# Side-chain chemistry at an antibody interface with an anti-sigma-factor antagonist

The target was an anti-sigma-factor antagonist from Bacillaceae, possibly a single domain of it: MNGTIKPLNRGAAIRFPVKDDIRDIVDFRSAMLDRIEKGETYLTVDMSDTLVVDSAGLGILVTGYKRLQEKGGHLIIRGVRNSVKETFVQARLSDIFTFQ

The starting binder was an antibody Fv: VH: QVQLQQSGAELVRPGASVTLSCKASGYTESELLVHWVKQTPVHGLEWIGTISPFLGRTAYNQKFKGKAILTAGKSSSTAYMELRSLTSEDSAVYYCTGEFGYFDYWGQGTLVTVSA VL: DVVMTQTPLSLPVSLGDQASISCRSSQSLLNKYGSYLLHWYLQKPGQSPNLLIYKASNRASGVPDRFSGSGSGTDFTLKISRVEAEDLGVYFCSQSAYDPYTFGGGTKLEIK

Folding the sequences together gives this model.
């Protein structure tokens, strides 16, 4: 189709919060959105230490997806455990993200 | 653009309780965080606590546990702070702020005066 | 609690001067995402505080580029390259790296 591939701006993976602490969730959301605002179009979220994700955590990831989509970007979820991936399936979110 | 509208000044007696409100507009409802901050000449600015209706969570500065109770309205557009067992040390201007650990939006402040 | 120490307490200036305000924390403010969670606010007379700088060096929306933040670890500086009348008021730093969030005692920027 197009002979030139637009360069993707990507940084290191950002770790999804493990603690059930409002501060950690707020810091993750701020870090994610700040990277997107500063021009990253390829963002990897590391969930390898995540044992449980609730609807609030899913909502934050959806926010990141929407902000990246507005810029033609991608949200990648890395290291998700099977039990956590089932939460994405039950929430009908498994088709939105790219899993690695 | 987020705007925070606070309830009006309160003149209250010692031992009473008062509830302050903070109404947010111009934001996406799923991501509202409201912090409460106290300002006095003696102690300056002090963080009281945070409520997130979206996250279903509250967090308190240990200094204000039992003094302040943070709640939210059903629509998640209004946050409330109840101050209990008021003393003269509770006389202050109280701000609601959002929405990160850095306070990027501030209400206009509510003056609470505790007087016999 | 993390103690935030601002200097000077009062900073008299002439319009057009450069101003520099220091904030020191009792602990490093680096978070696990590589940001320093140090923030600056201006409270103009009769008004609420307003955010100027977040995460040490990022200007908030609408803040003029004469404001800049720098620093790392425990030592942070706010600079105003050319003071204007609308810059007068009390400047506060804050940290959000530790529970509870804490503020500096303030620096009053005033005309000499």
């Amino acid at each position: 189709m197009n002979g030139t591939i637009k360069p993707l701006n990507r940084g290191a993976a950002i770790r999804f919060p493990v603690k059930d602490d409002i501060r950690d969730i707020v810091d993750f959301r701020s870090a994610m959105l700040d990277r997107i605002e500063k021009g990253e179009t390829y963002l990897t979220v590391d969930m390898s230490d995540t044992l449980v994700v609730d609807s609030a955590g899913l909502g934050i990831l959806v926010t990141g997806y929407k902000r990246l989509q507005e810029k033609g970007g991608h949200l990648i979820i890395r290291g998700v455990r099977n039990s956590v991936k089932e939460t994405f399936v039950q929430a009908r979110l498994s088709d939105i993200f790219t899993f690695q | 653009q987020v705007q925070l509208q606070q309830s009006g000044a309160e003149l209250v007696r010692p031992g009473a309780s008062v509830t302050l409100s903070c109404k947010a507009s111009g934001y996406t409802e799923s991501e509202l965080l409201v912090h409460w901050v106290k300002q006095t000449p003696v102690h300056g600015l002090e963080w009281i606590g945070t409520i997130s209706p979206f996250l279903g969570r509250t967090a308190y500065n240990q200094k204000f546990k039992g003094k302040a109770i943070l709640t939210a309205g059903k629509s998640s557009s209004t946050a409330y702070m109840e101050l209990r067992s008021l003393t003269s040390e509770d006389s202050a201007v109280y701000y609601c702020t959002g929405e990160f650990g850095y306070f990027d939006y501030w209400g206009q402040g509510t003056l609470v005066t505790v007087s016999a | 609690d993390v103690v935030m120490t601002q200097t000077p307490l009062s900073l008299p200036v002439s319009l057009g001067d450069q101003a520099s305000i220091s904030c020191r924390s009792s602990q490093s403010l680096l978070n696990k995402y590589g940001s320093y969670l140090l923030h600056w606010y201006l409270q103009k007379p009769g008004q609420s505080p307003n955010l100027l700088i977040y995460k040490a060096s990022n200007r908030a929306s609408g803040v003029p580029d004469r404001f800049s933040g720098s620093g790392s670890g425990t030592d942070f500086t706010l600079k105003i390259s050319r003071v204007e009348a609308e810059d007068l008021g009390v400047y506060f730093c804050s940290q959000s790296a530790y529970d509870p969030y804490t503020f500096g005692g303030g620096t009053k920027l005033e005309i000499k």

The site centered on a target helix running from Ile22 to Ala31, where hydrophobic Ile22, Ile25 and Val26 alternated with charged Arg23, Asp27 and Arg29. Helical Ala56 and Ile60 lay nearby, as did loops carrying Ile14, Arg15, Asp20 and Asp54.

All structures and outcomes here are computational, so each change in binding was predicted, not measured. Binder residues are marked HC (heavy chain) or LC (light chain) and numbered sequentially along each chain; unmarked residues belong to the target. Each candidate was built on the current lead, the best design up to that point, and compared with it.

## The light-chain edge

The first candidate carried LC p.Lys55Trp, replacing a CDR-L2 lysine that hydrogen-bonded to target Ser30. It was strongly disfavored by the calculation. No reliable pose emerged, but a rigid indole probably fitted poorly where a flexible, polar chain had served.

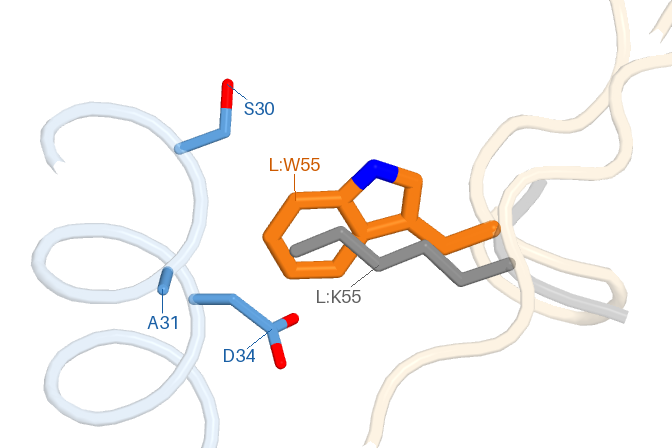
LC p.Lys55Trp is shown near target Ser30, Ala31 and Asp34, with the old side chain gray, the new one orange and target residues blue. In every panel, a dashed line is a polar contact in that particular model; the discussion ignores those that don't recur across predictions.

LC p.Tyr33Phe altered a CDR-L1 tyrosine that lay against target Ile14, Asp27, Phe28 and Ala31 and hydrogen-bonded to the Arg15 backbone. Predicted binding was much weaker, and the complex could not be placed with confidence. Phenylalanine lacks only the hydroxyl, suggesting that this hydrogen bond helped seat the ring.

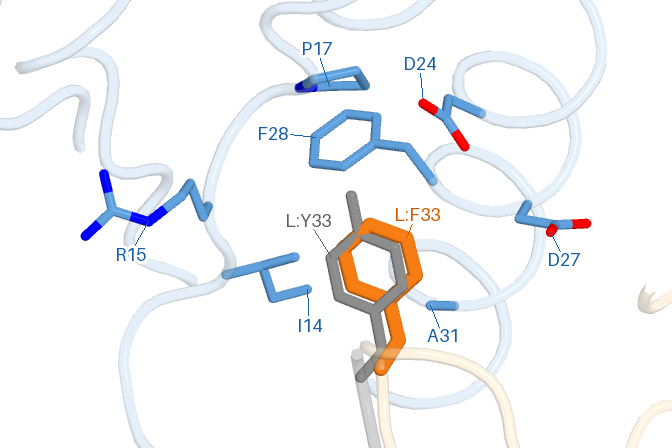
LC p.Tyr33Phe is shown with target Ile14, Arg15, Asp27, Phe28 and Ala31.

## CDR-H2 and the surrounding loops

HC p.Thr58Ile changed a CDR-H2 residue with no persistent target contact. Predicted affinity increased, and this candidate became the current lead. The isoleucine made no steady contact either, although HC Phe100 gained packing against target Val26 and HC Glu31 lost packing against Arg29. The effect may have been indirect, through loop shape.

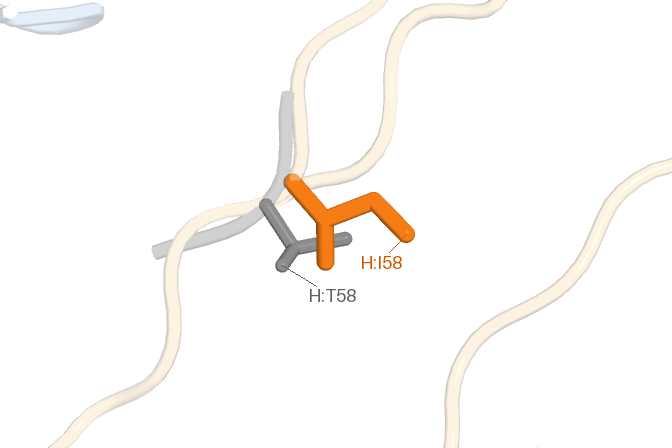
HC p.Thr58Ile is shown, with no target residue close enough to draw.

In HC p.Arg57Lys + LC p.Asn58Ser, the arginine had rested on target Ile22 and formed a salt bridge with Asp54, while the asparagine only grazed Lys38. The predicted effect was neutral, so neither substitution was kept. HC Lys57 paired with Asp20 and lay along Ile22 and Ile25, apparently trading one acidic partner for another. The serine made no lasting contact.

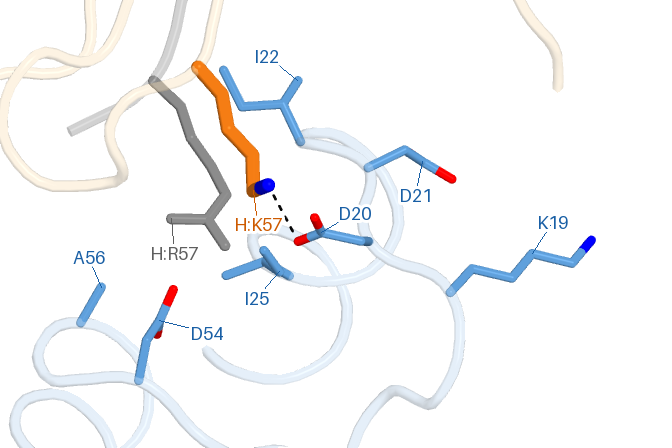
HC p.Arg57Lys is shown with target Asp20, Ile22, Ile25 and Asp54.

The next candidate combined HC p.Arg57Lys + HC p.Gly101Tyr + LC p.Tyr33Val + LC p.Asp99Glu. The arginine and tyrosine had the contacts described above; the glycine brushed target Val26, and the aspartate brushed Arg23. Predicted binding was weaker. HC Lys57 again paired with Asp20, HC Tyr101 reached target Ser30, Leu33 and Arg67, and LC Glu99 found no steady partner. LC Val33 kept Asp27 and Ala31 but lost Ile14, Arg15 and Phe28, a plausible though unisolated cost. A pose survived, so the tyrosine hydroxyl was not required for docking in every context.

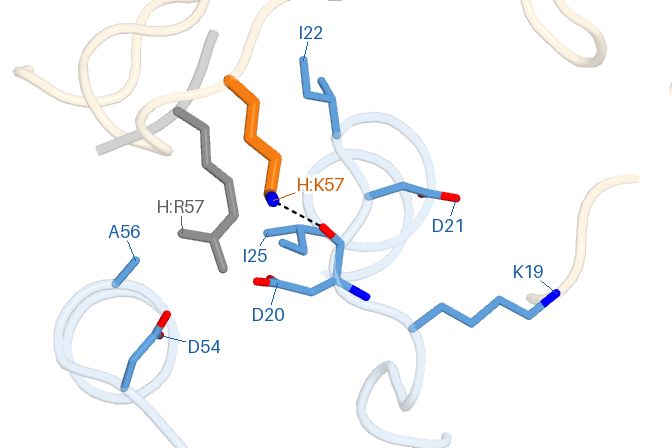
HC p.Arg57Lys, one of this candidate's substitutions, is shown near target Asp20, Ile22 and Asp54.

HC p.Arg57Lys was then tried alone, again replacing the partner of target Ile22 and Asp54. Predicted affinity was essentially unchanged, and the current lead stayed. The lysine bridged to Asp20 and contacted Ile22 and Ile25. Either long, basic side chain seemed to suit this mix of acidic and hydrophobic surface.

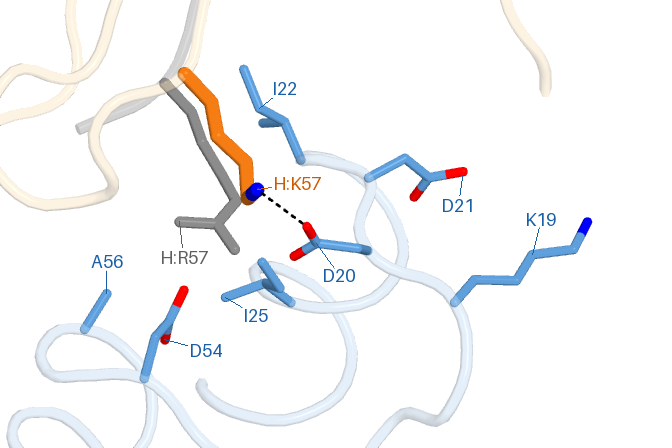
HC p.Arg57Lys is shown beside target Asp20, Ile22, Ile25 and Asp54.

In HC p.Leu55Pro + HC p.Phe100Ile + HC p.Tyr102Lys + LC p.Tyr33Leu, the old leucine had covered target Ile22, Ile25, Ala56 and Ile60, and the phenylalanine Val26 and Arg29. HC Tyr102 skimmed Ser30, while LC Tyr33 held its patch beside Arg15. The predicted effect was strongly negative, with no trustworthy pose. Proline may have distorted CDR-H2, and the loss of aromatic rings may have loosened packing, but the causes could not be separated.

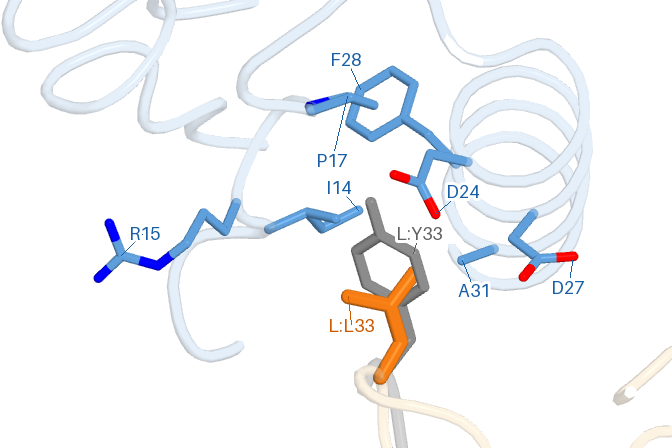
LC p.Tyr33Leu is shown near target Ile14, Arg15, Asp27, Phe28 and Ala31.

HC p.Arg57Lys + HC p.Asp104Ile replaced the arginine at target Ile22 and Asp54 along with a CDR-H3 aspartate that had no regular target contact. The calculation favored this candidate, which became the current lead. HC Lys57 met Asp20, Ile22 and Ile25 as before, and HC Phe100 gained contact with Ser30. Since lysine alone had been neutral, HC Ile104 probably supplied the gain, by itself or with the lysine. It stayed clear of the target, so direct contacts did not explain its effect.

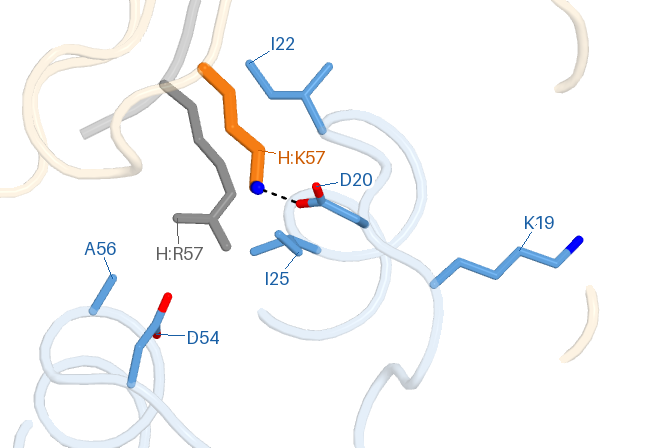
HC p.Arg57Lys is shown among target Asp20, Ile22, Ile25 and Asp54.

## Around target Arg29 and Val26

HC p.Glu29Leu + LC p.Tyr36Asn removed a CDR-H1 glutamate that formed salt bridges with target Arg29 and Arg67, plus a tyrosine without steady target contact. Predicted affinity decreased sharply. Neither new residue engaged the target. Lost charge pairing was a likely cause, although the tyrosine might have supported CDR-L1.

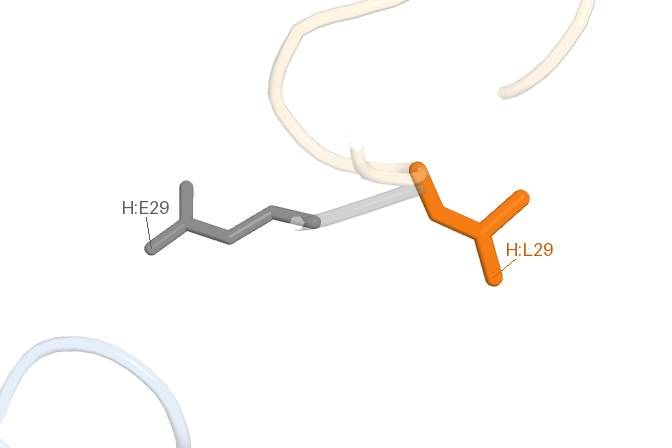
HC p.Glu29Leu is shown with the old binder laid onto the new pose and no target residue near enough to draw.

Next came HC p.Ser52Ala + HC p.Phe54Trp + HC p.Phe103Leu + LC p.Lys32Gln. The serine had grazed target Ile22, HC Phe54 had contacted Ala56 and Ile60, HC Phe103 had no stable target contact, and the lysine had paired with Asp24. Predicted binding was stronger, and all four substitutions entered the current lead. In a shifted pose, HC Ala52 met Ile22, HC Trp54 lay on Val26 and Arg29, and LC Gln32 hydrogen-bonded to Arg15; HC Leu103 remained out of contact. A broad indole can cover both a valine and an arginine, which may have helped, but no substitution was isolated.

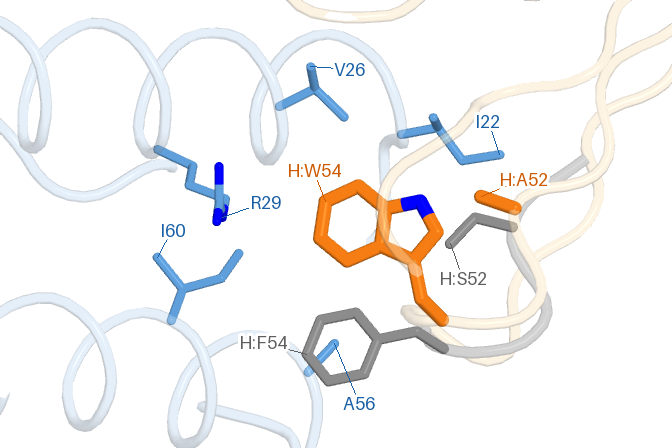
HC p.Phe54Trp and HC p.Ser52Ala are shown with target Ile22, Val26, Arg29, Ala56 and Ile60.

With HC p.Glu31Asp + HC p.Leu33Tyr + HC p.Tyr102Trp + LC p.Tyr33Lys, the glutamate had formed a salt bridge with target Arg29, and the leucine had contacted Ile22 and Val26. HC Tyr102 had hydrogen-bonded to Asp27 and touched Ser30; LC Tyr33 still occupied its patch. The calculation heavily disfavored this candidate and gave no dependable pose. A shorter acid, bulkier rings and a charge beside Ile14 and Phe28 could each have contributed.

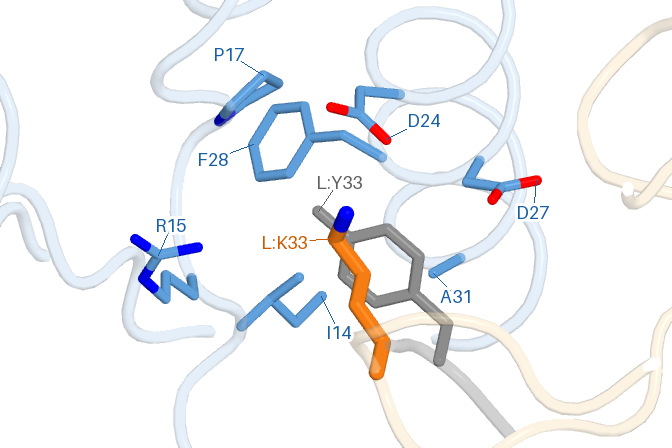
LC p.Tyr33Lys is shown near target Ile14, Arg15, Asp27 and Phe28.

HC p.Glu31Arg + HC p.Leu33Val + HC p.Ala59Tyr + HC p.Tyr102Ile changed the same heavy-chain partners of target Arg29, Ile22, Val26 and Asp27, plus an alanine at the fringe of Ile22. Predicted binding was far weaker. The pose moved, with HC Arg31 close to the like charge of Arg29. HC Val33 lost contact and HC Ile102 only skimmed Ser30, although HC Tyr59 reached Ile22. Repulsion and lost packing probably both mattered.

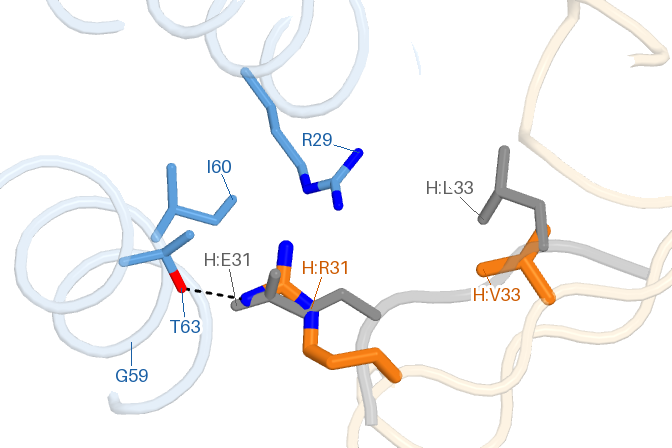
HC p.Glu31Arg and HC p.Leu33Val are shown near target Arg29, Ile60 and Thr63, with the old binder laid onto the new pose.

HC p.Glu31Ala + HC p.Leu33Gln replaced the glutamate at target Arg29 and the leucine at Ile22 and Val26. The predicted effect was negative. The alanine made no steady contact, the glutamine only brushed the leucine's partners, and HC Trp54 left Val26 and Arg29. This surface appeared to prefer an acid and a suitably sized hydrophobic residue, though their contributions were not separated.

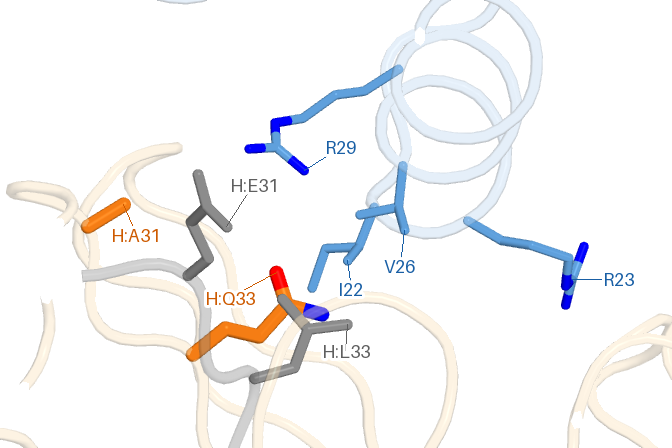
HC p.Leu33Gln and HC p.Glu31Ala are shown with target Ile22, Val26 and Arg29.

## Around target Arg15 and Arg23

LC p.Gln32Lys + LC p.Tyr101Pro changed residues that hydrogen-bonded to target Arg15 and Arg23, respectively. Predicted affinity decreased. The restored lysine regained its salt bridge with Asp24, but the proline scarcely reached Arg23, and the pose shifted. Proline has no side-chain hydrogen-bonding group, which may have mattered; the reversion could also have contributed.

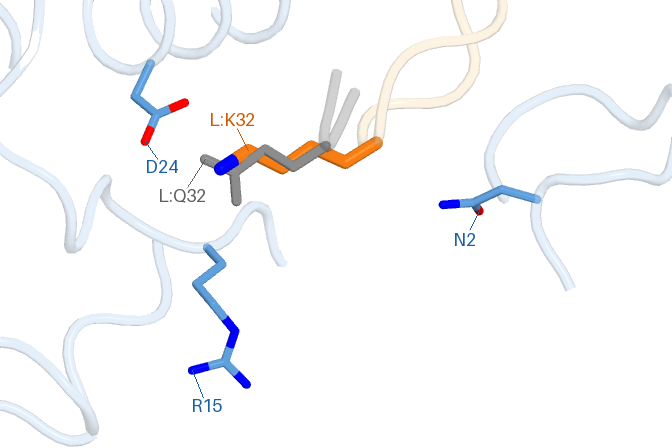
LC p.Gln32Lys is shown near target Arg15 and Asp24.

In HC p.Glu31Gln + HC p.Ile58Met + LC p.Tyr33Glu + LC p.Tyr101Glu, the glutamate had paired with target Arg29 and the isoleucine had lightly touched Ile22. LC Tyr33 had held its patch beside Arg15, and LC Tyr101 had bonded to Arg23. The predicted effect was strongly negative, and no credible pose was found. Neutralizing the partner of Arg29 and placing an acid near Asp27 were both plausible causes.

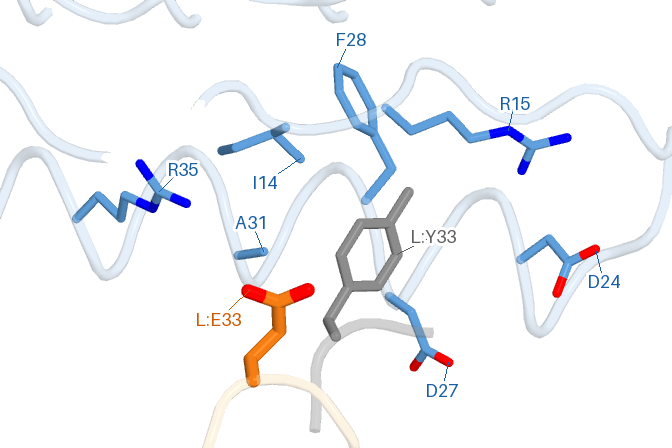
LC p.Tyr33Glu is shown near target Arg15, Asp24, Asp27 and Phe28.

## The interface as a whole

The best design carried HC p.Ser52Ala + HC p.Phe54Trp + HC p.Arg57Lys + HC p.Thr58Ile + HC p.Phe103Leu + HC p.Asp104Ile + LC p.Lys32Gln. Its predicted binding was much stronger than that of the starting Fv, and its interface was modelled with confidence.

Its sequence was: VH: QVQLQQSGAELVRPGASVTLSCKASGYTESELLVHWVKQTPVHGLEWIGTIAPWLGKIAYNQKFKGKAILTAGKSSSTAYMELRSLTSEDSAVYYCTGEFGYLIYWGQGTLVTVSA VL: DVVMTQTPLSLPVSLGDQASISCRSSQSLLNQYGSYLLHWYLQKPGQSPNLLIYKASNRASGVPDRFSGSGSGTDFTLKISRVEAEDLGVYFCSQSAYDPYTFGGGTKLEIK

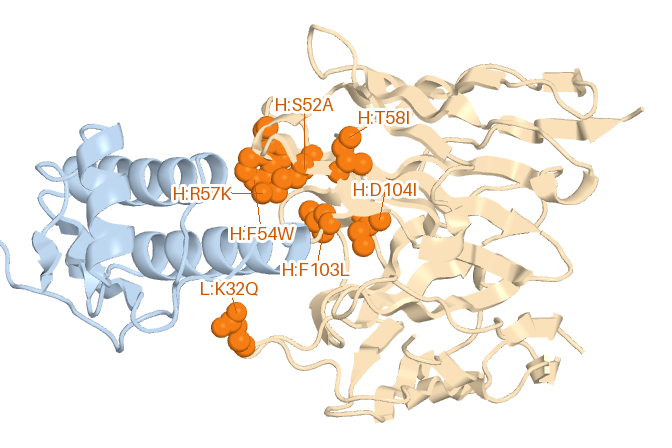
The final complex is shown with the target pale blue, the binder pale orange and side chains that differ from the start as orange spheres.

The predictions favored hydrophobic cover for target Ile22, Ile25, Val26 and Ala56, supplied by HC Leu33, HC Ala52, HC Trp54 and HC Leu55. Around this core they favored complementary charge: HC Glu31 at Arg29, and lysine or arginine at HC position 57 near Asp20 and Asp54. Tyrosines provided hydrogen bonds, with HC Tyr102 at Asp27, LC Tyr101 at Arg23 and LC Tyr33 at the Arg15 backbone, where the ring also covered Ile14 and Phe28. Isoleucine was favored at HC position 58, and probably at 104, despite little direct contact.

The clearest substitutions to avoid were phenylalanine in place of LC Tyr33 and tryptophan in place of LC Lys55. On the less direct evidence of combined substitutions, the predictions also disfavored any other tested replacement of LC Tyr33, removing acids or adding positive charge near target Arg29, and changing the size or polarity of HC Leu33.